Researcher: The target is the bacterial addiction module antitoxin RelB, or possibly one domain of it. What site does this 92-residue minibinder face?

Target: MNFQVEFRPEVHSDLDRIPKNVQVRIKKAIATRLEIAPQHYGERLRRSLLGLWKLRVGDYRVVYELQNSKVTIWMIAHRKEVYEEIGKRWSKYEH

Starting binder: MTLEELEALRAALYAEHKKAIKAGFKRLKKLLKKAEKSPKGEKEANEFERRLDKLDDRLALPISKVSAKIKKEREKLRKASKGGKKSKKKKR

Computed backbone of the complex, before any changes:
């Protein structure tokens, strides 16, 4: 499919904190789902922002922005941290 | 509604949204602890997380609508006061 996937710099740090085998699963899910049909595989998140989406991969969540044919990965976090981390990161950008 | 009324409404909506999500996330963390113990607990945690996502989106939507109205009202007031805002003195 024709979706371009980009990663914000912060995501590299997110991935470094995740076990290697889980990183592989997440990267595969991004390639097989978000590059193909991000609007079908993801779920919308907080419409007060620029149209963020969330993809579930096991216990992890991939938060991304979808505009036109581009997917921008904003954050990757464990589901028990994701709402806290969204609040921290989005408060810097919502302003 | 006036600009002042819209801004007050948005502040109240933000407060309600933040409170509800904080409470919901606290409950989700408890359910996730149970999920480590059983497949039934995992199913309950997943179902609640989906409901929390929907609540988050539902409470965020009116904030977005009021924010759009605030933007329009600010622009309307700018145009009405200066006819294109070329000579507007913001700080007096």

Modeller: A largely basic surface, with target residues R46, R47, K54, R56, R61, R79 and K80, beside a helix carrying Y83, G87 and W90. The binder meets it with two helices. All structures and binding effects here are computed, not measured. Each variant is compared with the parent sequence, the best design so far.

Researcher: What does L32F/E49D do? Binder L32, in helix 1, rests on target R79 and K80, while E49, in helix 2, forms salt bridges with K54, R56, R61 and R79.

Modeller: It is predicted to impair binding. No reliable pose emerges, and this pair alone cannot show which substitution is responsible.

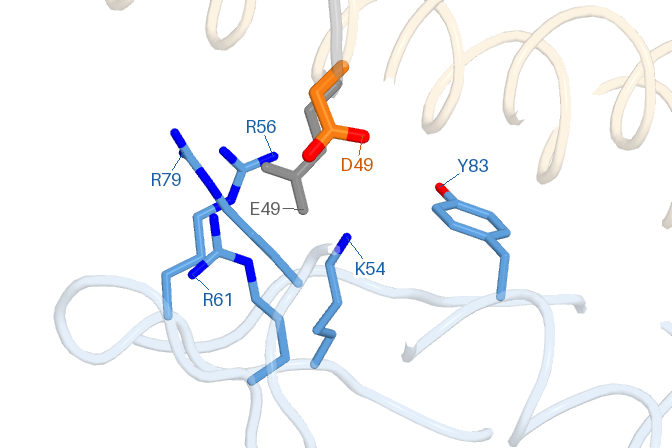
E49D overlaid on the parent's pose, with the old side chain gray, the new one orange, and target K54, R56, R61, R79 and Y83 blue. Only one of the repeated predictions is pictured each time, with dashes for its possible hydrogen bonds; the text follows the consensus of the predictions, so the two can differ.

Researcher: And F25E? That helix 1 ring lies against target K80, E81, Y83 and E84.

Modeller: Predicted affinity falls, and the binder's placement is uncertain. A carboxylate may be repelled by E81 and E84.

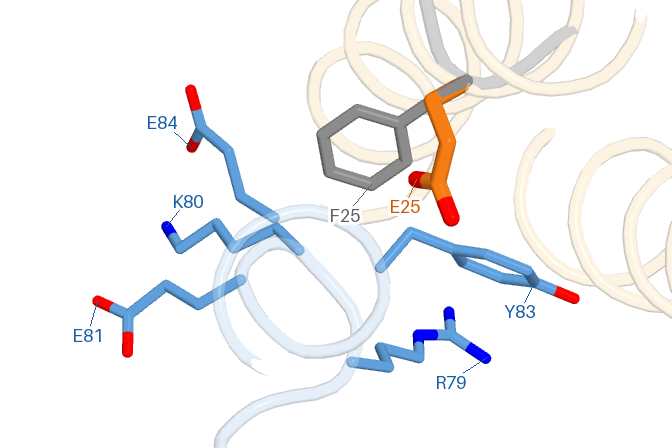
F25E overlaid on the parent's pose, near target K80, E81, Y83 and E84.

Researcher: What about K29W/L32E? Binder K29 only grazes target K80, and L32 covers R79 and K80.

Modeller: The pair is predicted to be harmful, with no dependable pose. Leucine may suit the hydrocarbon stems of those basic residues better than glutamate, but the bulky tryptophan could equally be responsible.

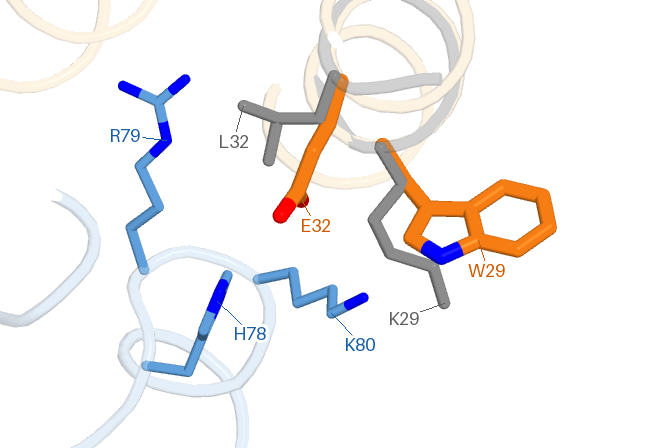
K29W/L32E overlaid on the parent's pose, near target H78, R79 and K80.

Researcher: Binder R50, in helix 2, sits near the similarly charged target R56. What happens with R50E?

Modeller: It is predicted to diminish binding, and the pose is unresolved. Reversing the charge should relieve repulsion, so the contacts don't explain this.

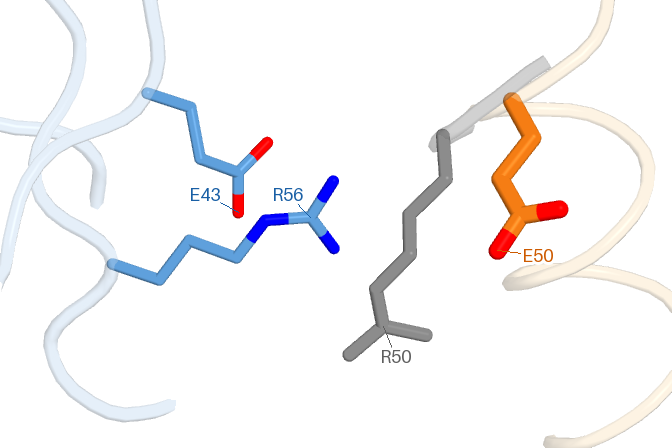
R50E with target E43 and R56.

Researcher: How about L52F, where a helix 2 leucine leans on target Y83?

Modeller: Predicted affinity falls. There is no trustworthy pose, but a larger, rigid ring may crowd the tyrosine.

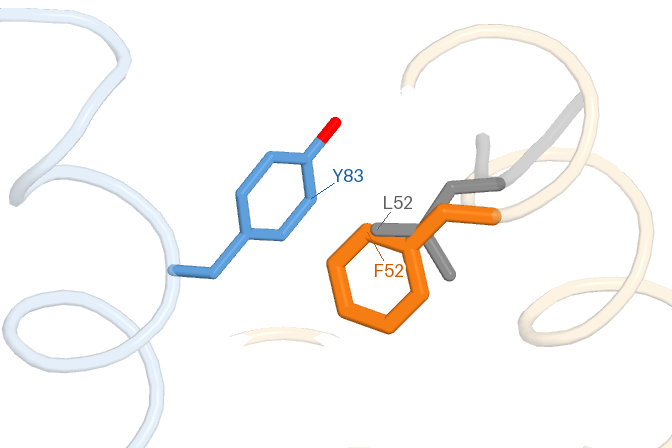
L52F beside target Y83.

Researcher: And E49D alone, at the glutamate bridging target K54, R56, R61 and R79?

Modeller: This is predicted to impair binding, leaving the placement in doubt. Aspartate keeps the charge but is one carbon shorter, so reach probably matters.

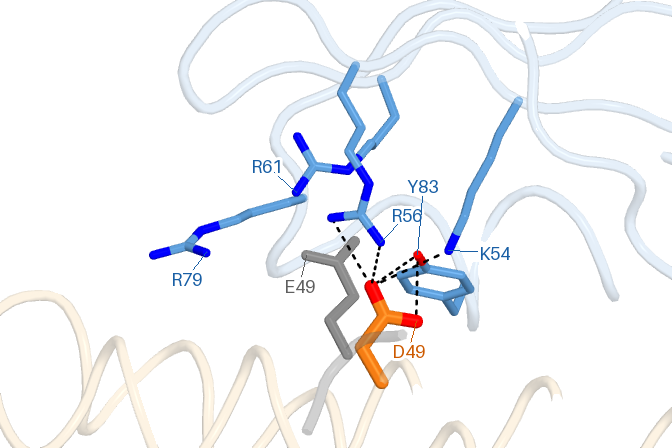
E49D among target K54, R56, R61, R79 and Y83.

Researcher: Binder D56, in helix 2, lies along target R46 and pairs with its charge. What does D56I do?

Modeller: It is predicted to be harmful. No clear pose results, though losing the salt bridge is a plausible cause.

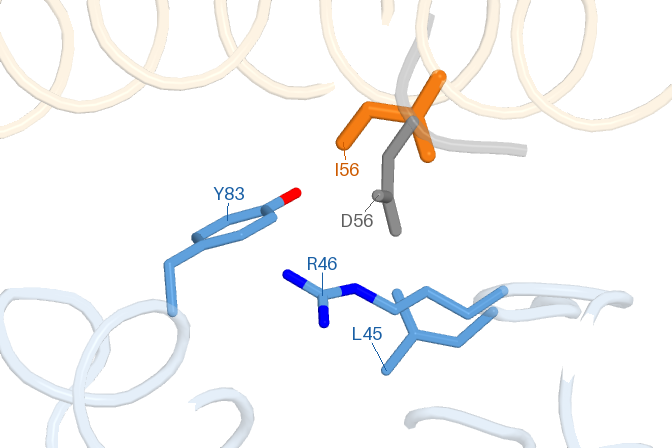
D56I overlaid on the parent's pose, near target L45, R46 and Y83.

Researcher: What about E49Q, again at the glutamate facing the target's basic cluster?

Modeller: Predicted affinity falls, without a reliable pose. Glutamine keeps the length and loses the charge. Taken with E49D, this suggests the position needs both.

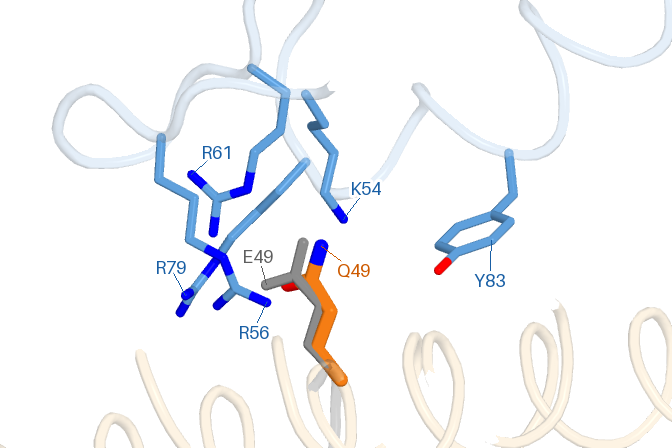
E49Q overlaid on the parent's pose, among target K54, R56, R61 and R79.

Researcher: Binder L28, in helix 1, just brushes target R79 and Y83. How does L28Y fare?

Modeller: It is predicted to improve binding, and it joins the parent sequence. The tyrosine only skims target R61 and R79, but contacts shift elsewhere. Binder K29 gains a salt bridge to target E84, D56 meets Y83 and D57 meets R46, while E49 loses its bridge to R79. The benefit may be indirect, through a resettling of the helices.

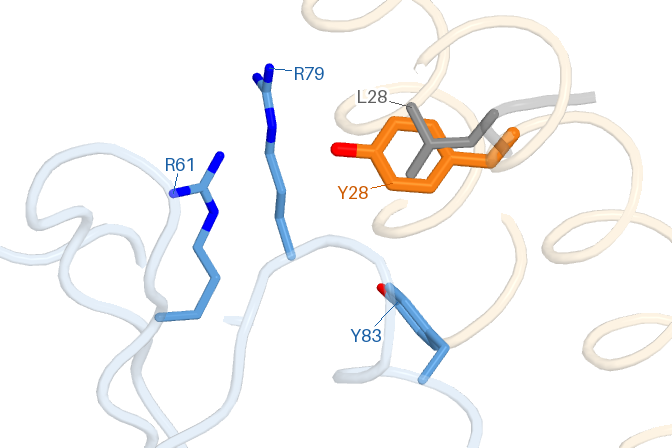
L28Y with target R61, R79 and Y83.

Researcher: And D57E? This helix 2 aspartate now rests on target R46 and hydrogen-bonds to its backbone.

Modeller: The substitution is predicted to diminish binding. Glutamate lies against target R47 instead, so the extra carbon probably carries the carboxylate past its backbone partner.

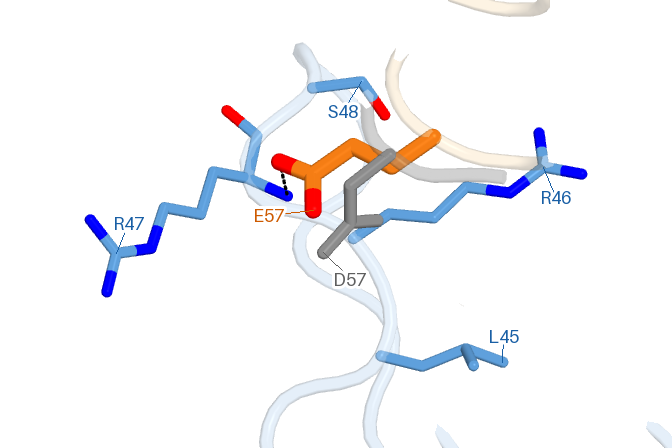
D57E along target L45, R46, R47 and S48.

Researcher: What does I21R/Y28F do? Binder I21, in helix 1, touches target Y83, and Y28 has light contact with R61 and R79.

Modeller: Predicted affinity falls sharply, and no dependable pose remains. Arginine may be costly to bury beside Y83, but its effect cannot be separated from losing the hydroxyl of binder Y28.

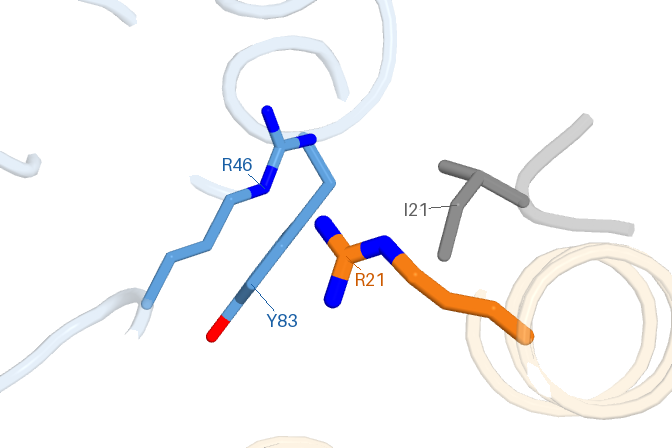
I21R with target R46 and Y83.

Researcher: How about F25W, enlarging the ring that lies on target K80, E81, Y83 and E84?

Modeller: It is predicted to impair binding severely. The placement is uncertain, but the indole may be too large for this spot at the start of the target helix.

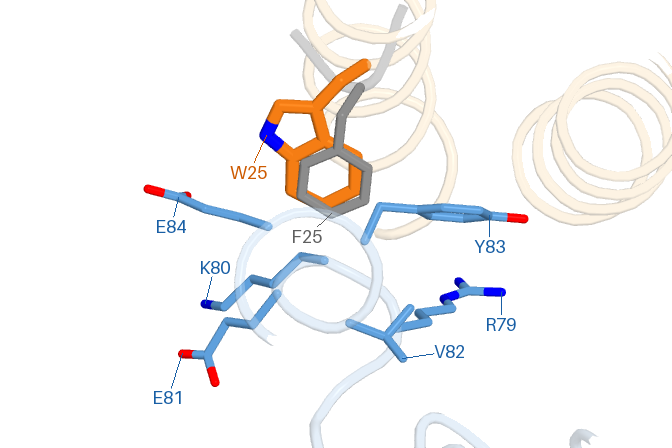
F25W beside the target stretch from R79 to E84.

Researcher: And L52V, at the leucine against target Y83?

Modeller: That is predicted to be very harmful, with no settled pose. Valine is shorter and less favorable in helices, and either property could weaken the packing.

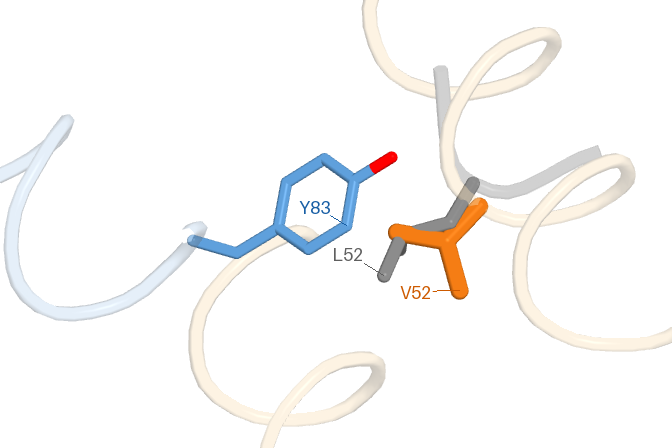
L52V beside target Y83.

Researcher: What about F25Q/D53Q? Binder F25 covers target K80, E81, Y83 and E84. D53, in helix 2, touches target L45, hydrogen-bonds to Y83 and forms a salt bridge with K54, but lies near the acidic E43.

Modeller: Predicted affinity rises, and both substitutions enter the parent sequence. Q25 keeps the ring's neighbors and adds hydrogen bonds to the target backbone at R79, K80, Y83 and E84. Q53 rests on L45 and Y83, hydrogen-bonding to K54, Y83 and the R44 backbone.

Elsewhere, binder R10, K22 and E49 gain contacts with target E94, E84 and Y83 respectively, while those gained with L28Y disappear. An amide may suit the backbone facing position 25, and a neutral residue at 53 may ease repulsion from E43, but neither can be credited alone.

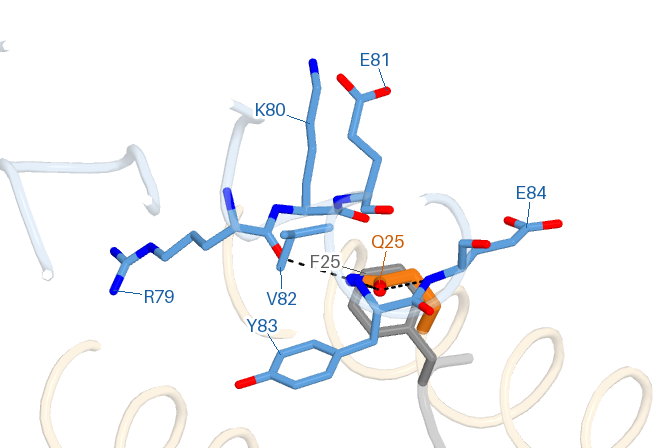
F25Q beside the target stretch from R79 to E84.

Researcher: Binder Y14, in helix 1, lies across target W90, S91 and E94. What happens with Y14L?

Modeller: It is predicted to diminish binding. Leucine touches target H95 instead, and the hydrogen bonds from binder E49 to Y83 and binder S67 to E94 are lost. The broad aromatic ring probably fits against W90 better.

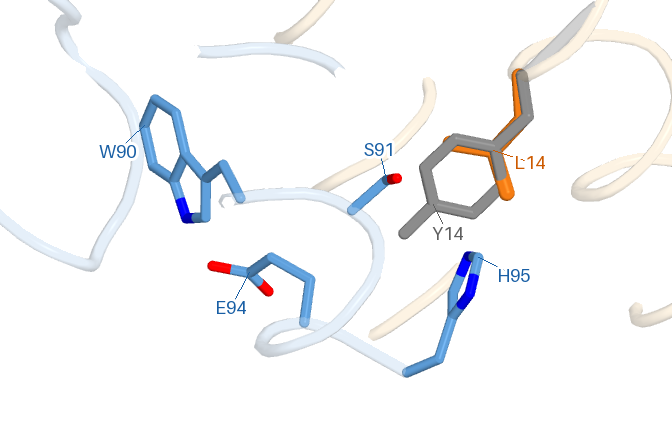
Y14L with target W90, S91, E94 and H95.

Researcher: What does L52A do, trimming the leucine that meets target Y83?

Modeller: Predicted affinity falls steeply, and the pose is unreliable. Alongside phenylalanine and valine, this suggests that Y83 needs a partner of leucine's size and shape.

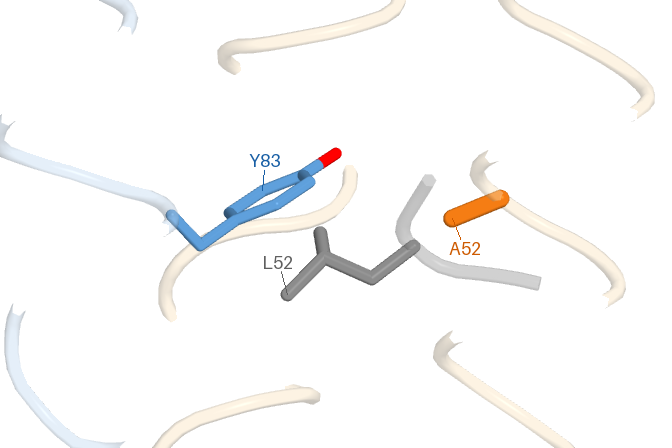
L52A beside target Y83.

Researcher: And Q53L? The glutamine touches target L45 and hydrogen-bonds to K54, Y83 and the R44 backbone.

Modeller: It is predicted to be harmless but no real gain, so the parent sequence keeps Q53. Leucine retains the packing against L45 and Y83 without the hydrogen bonds, and binder Y14 loses contact with W90. Packing may matter more at position 53 than those bonds do.

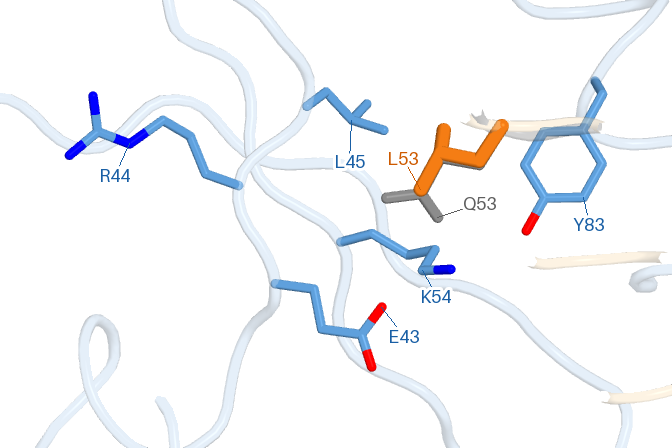
Q53L among target E43, R44, L45, K54 and Y83.

Researcher: How about Q25E, at the amide bonded to the target backbone at R79, K80, Y83 and E84?

Modeller: It is predicted to impair binding. The binder adopts a different pose, with E25 forming a salt bridge to target R56 near E43. Glutamate's charged side chain cannot donate hydrogen bonds and, as with F25E, is probably unwelcome beside E81 and E84.

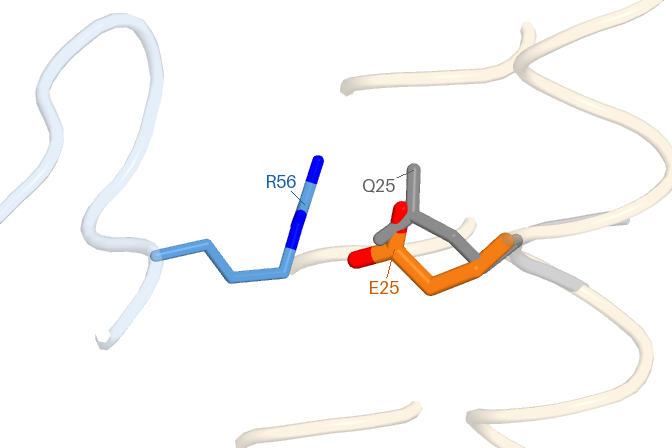
Q25E near target R56, with the parent overlaid on the variant's pose.

Researcher: What about I21M, at the isoleucine touching target Y83?

Modeller: It is predicted to boost binding greatly, and it is carried forward. Methionine reaches both Y83 and G87. Binder H17 now meets target I86, K18 meets G87, and Q25 adds a hydrogen bond to the V82 backbone, although R10's salt bridge and Y14's packing with E94 are lost. Glycine leaves room on a helix surface, and a flexible, unbranched side chain may fill it and let the helices fit more closely.

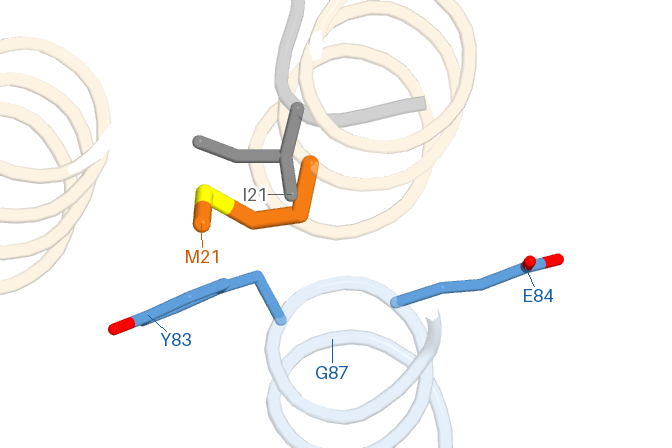
I21M with target Y83, E84 and G87.

Researcher: Which design is best overall?

Modeller: The one carrying I21M/F25Q/L28Y/D53Q. Its predicted binding is far better than that of the start, and its interface is modeled with confidence.

Final binder: MTLEELEALRAALYAEHKKAMKAGQKRYKKLLKKAEKSPKGEKEANEFERRLQKLDDRLALPISKVSAKIKKEREKLRKASKGGKKSKKKKR

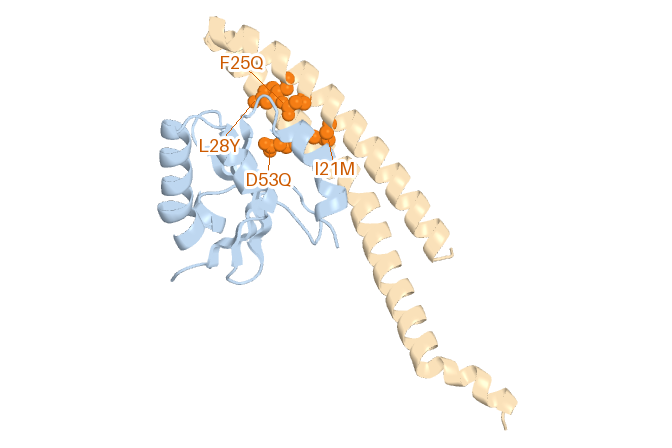
The final complex, with the target pale blue, the binder pale orange and the side chains that differ from the start as orange spheres.

Researcher: What does this target want from a binder?

Modeller: The predictions favor surrounding target Y83 with closely fitted side chains: methionine at binder position 21, tyrosine at 28, leucine at 52, and glutamine or leucine at 53. Glutamine at 25 supplies hydrogen bonds to the nearby backbone, and tyrosine at 14 covers target W90. The basic surface favors acids of particular lengths, with glutamate at 49 for target K54 and R61, and aspartates at 56 and 57 for R46 and R47.

They argue against an acid or tryptophan at 25, resizing L52, shortening or neutralizing E49, making D56 hydrophobic, lengthening D57 and removing the ring at 14. Adding negative charge just because the site is basic is also unreliable, as R50E suggests.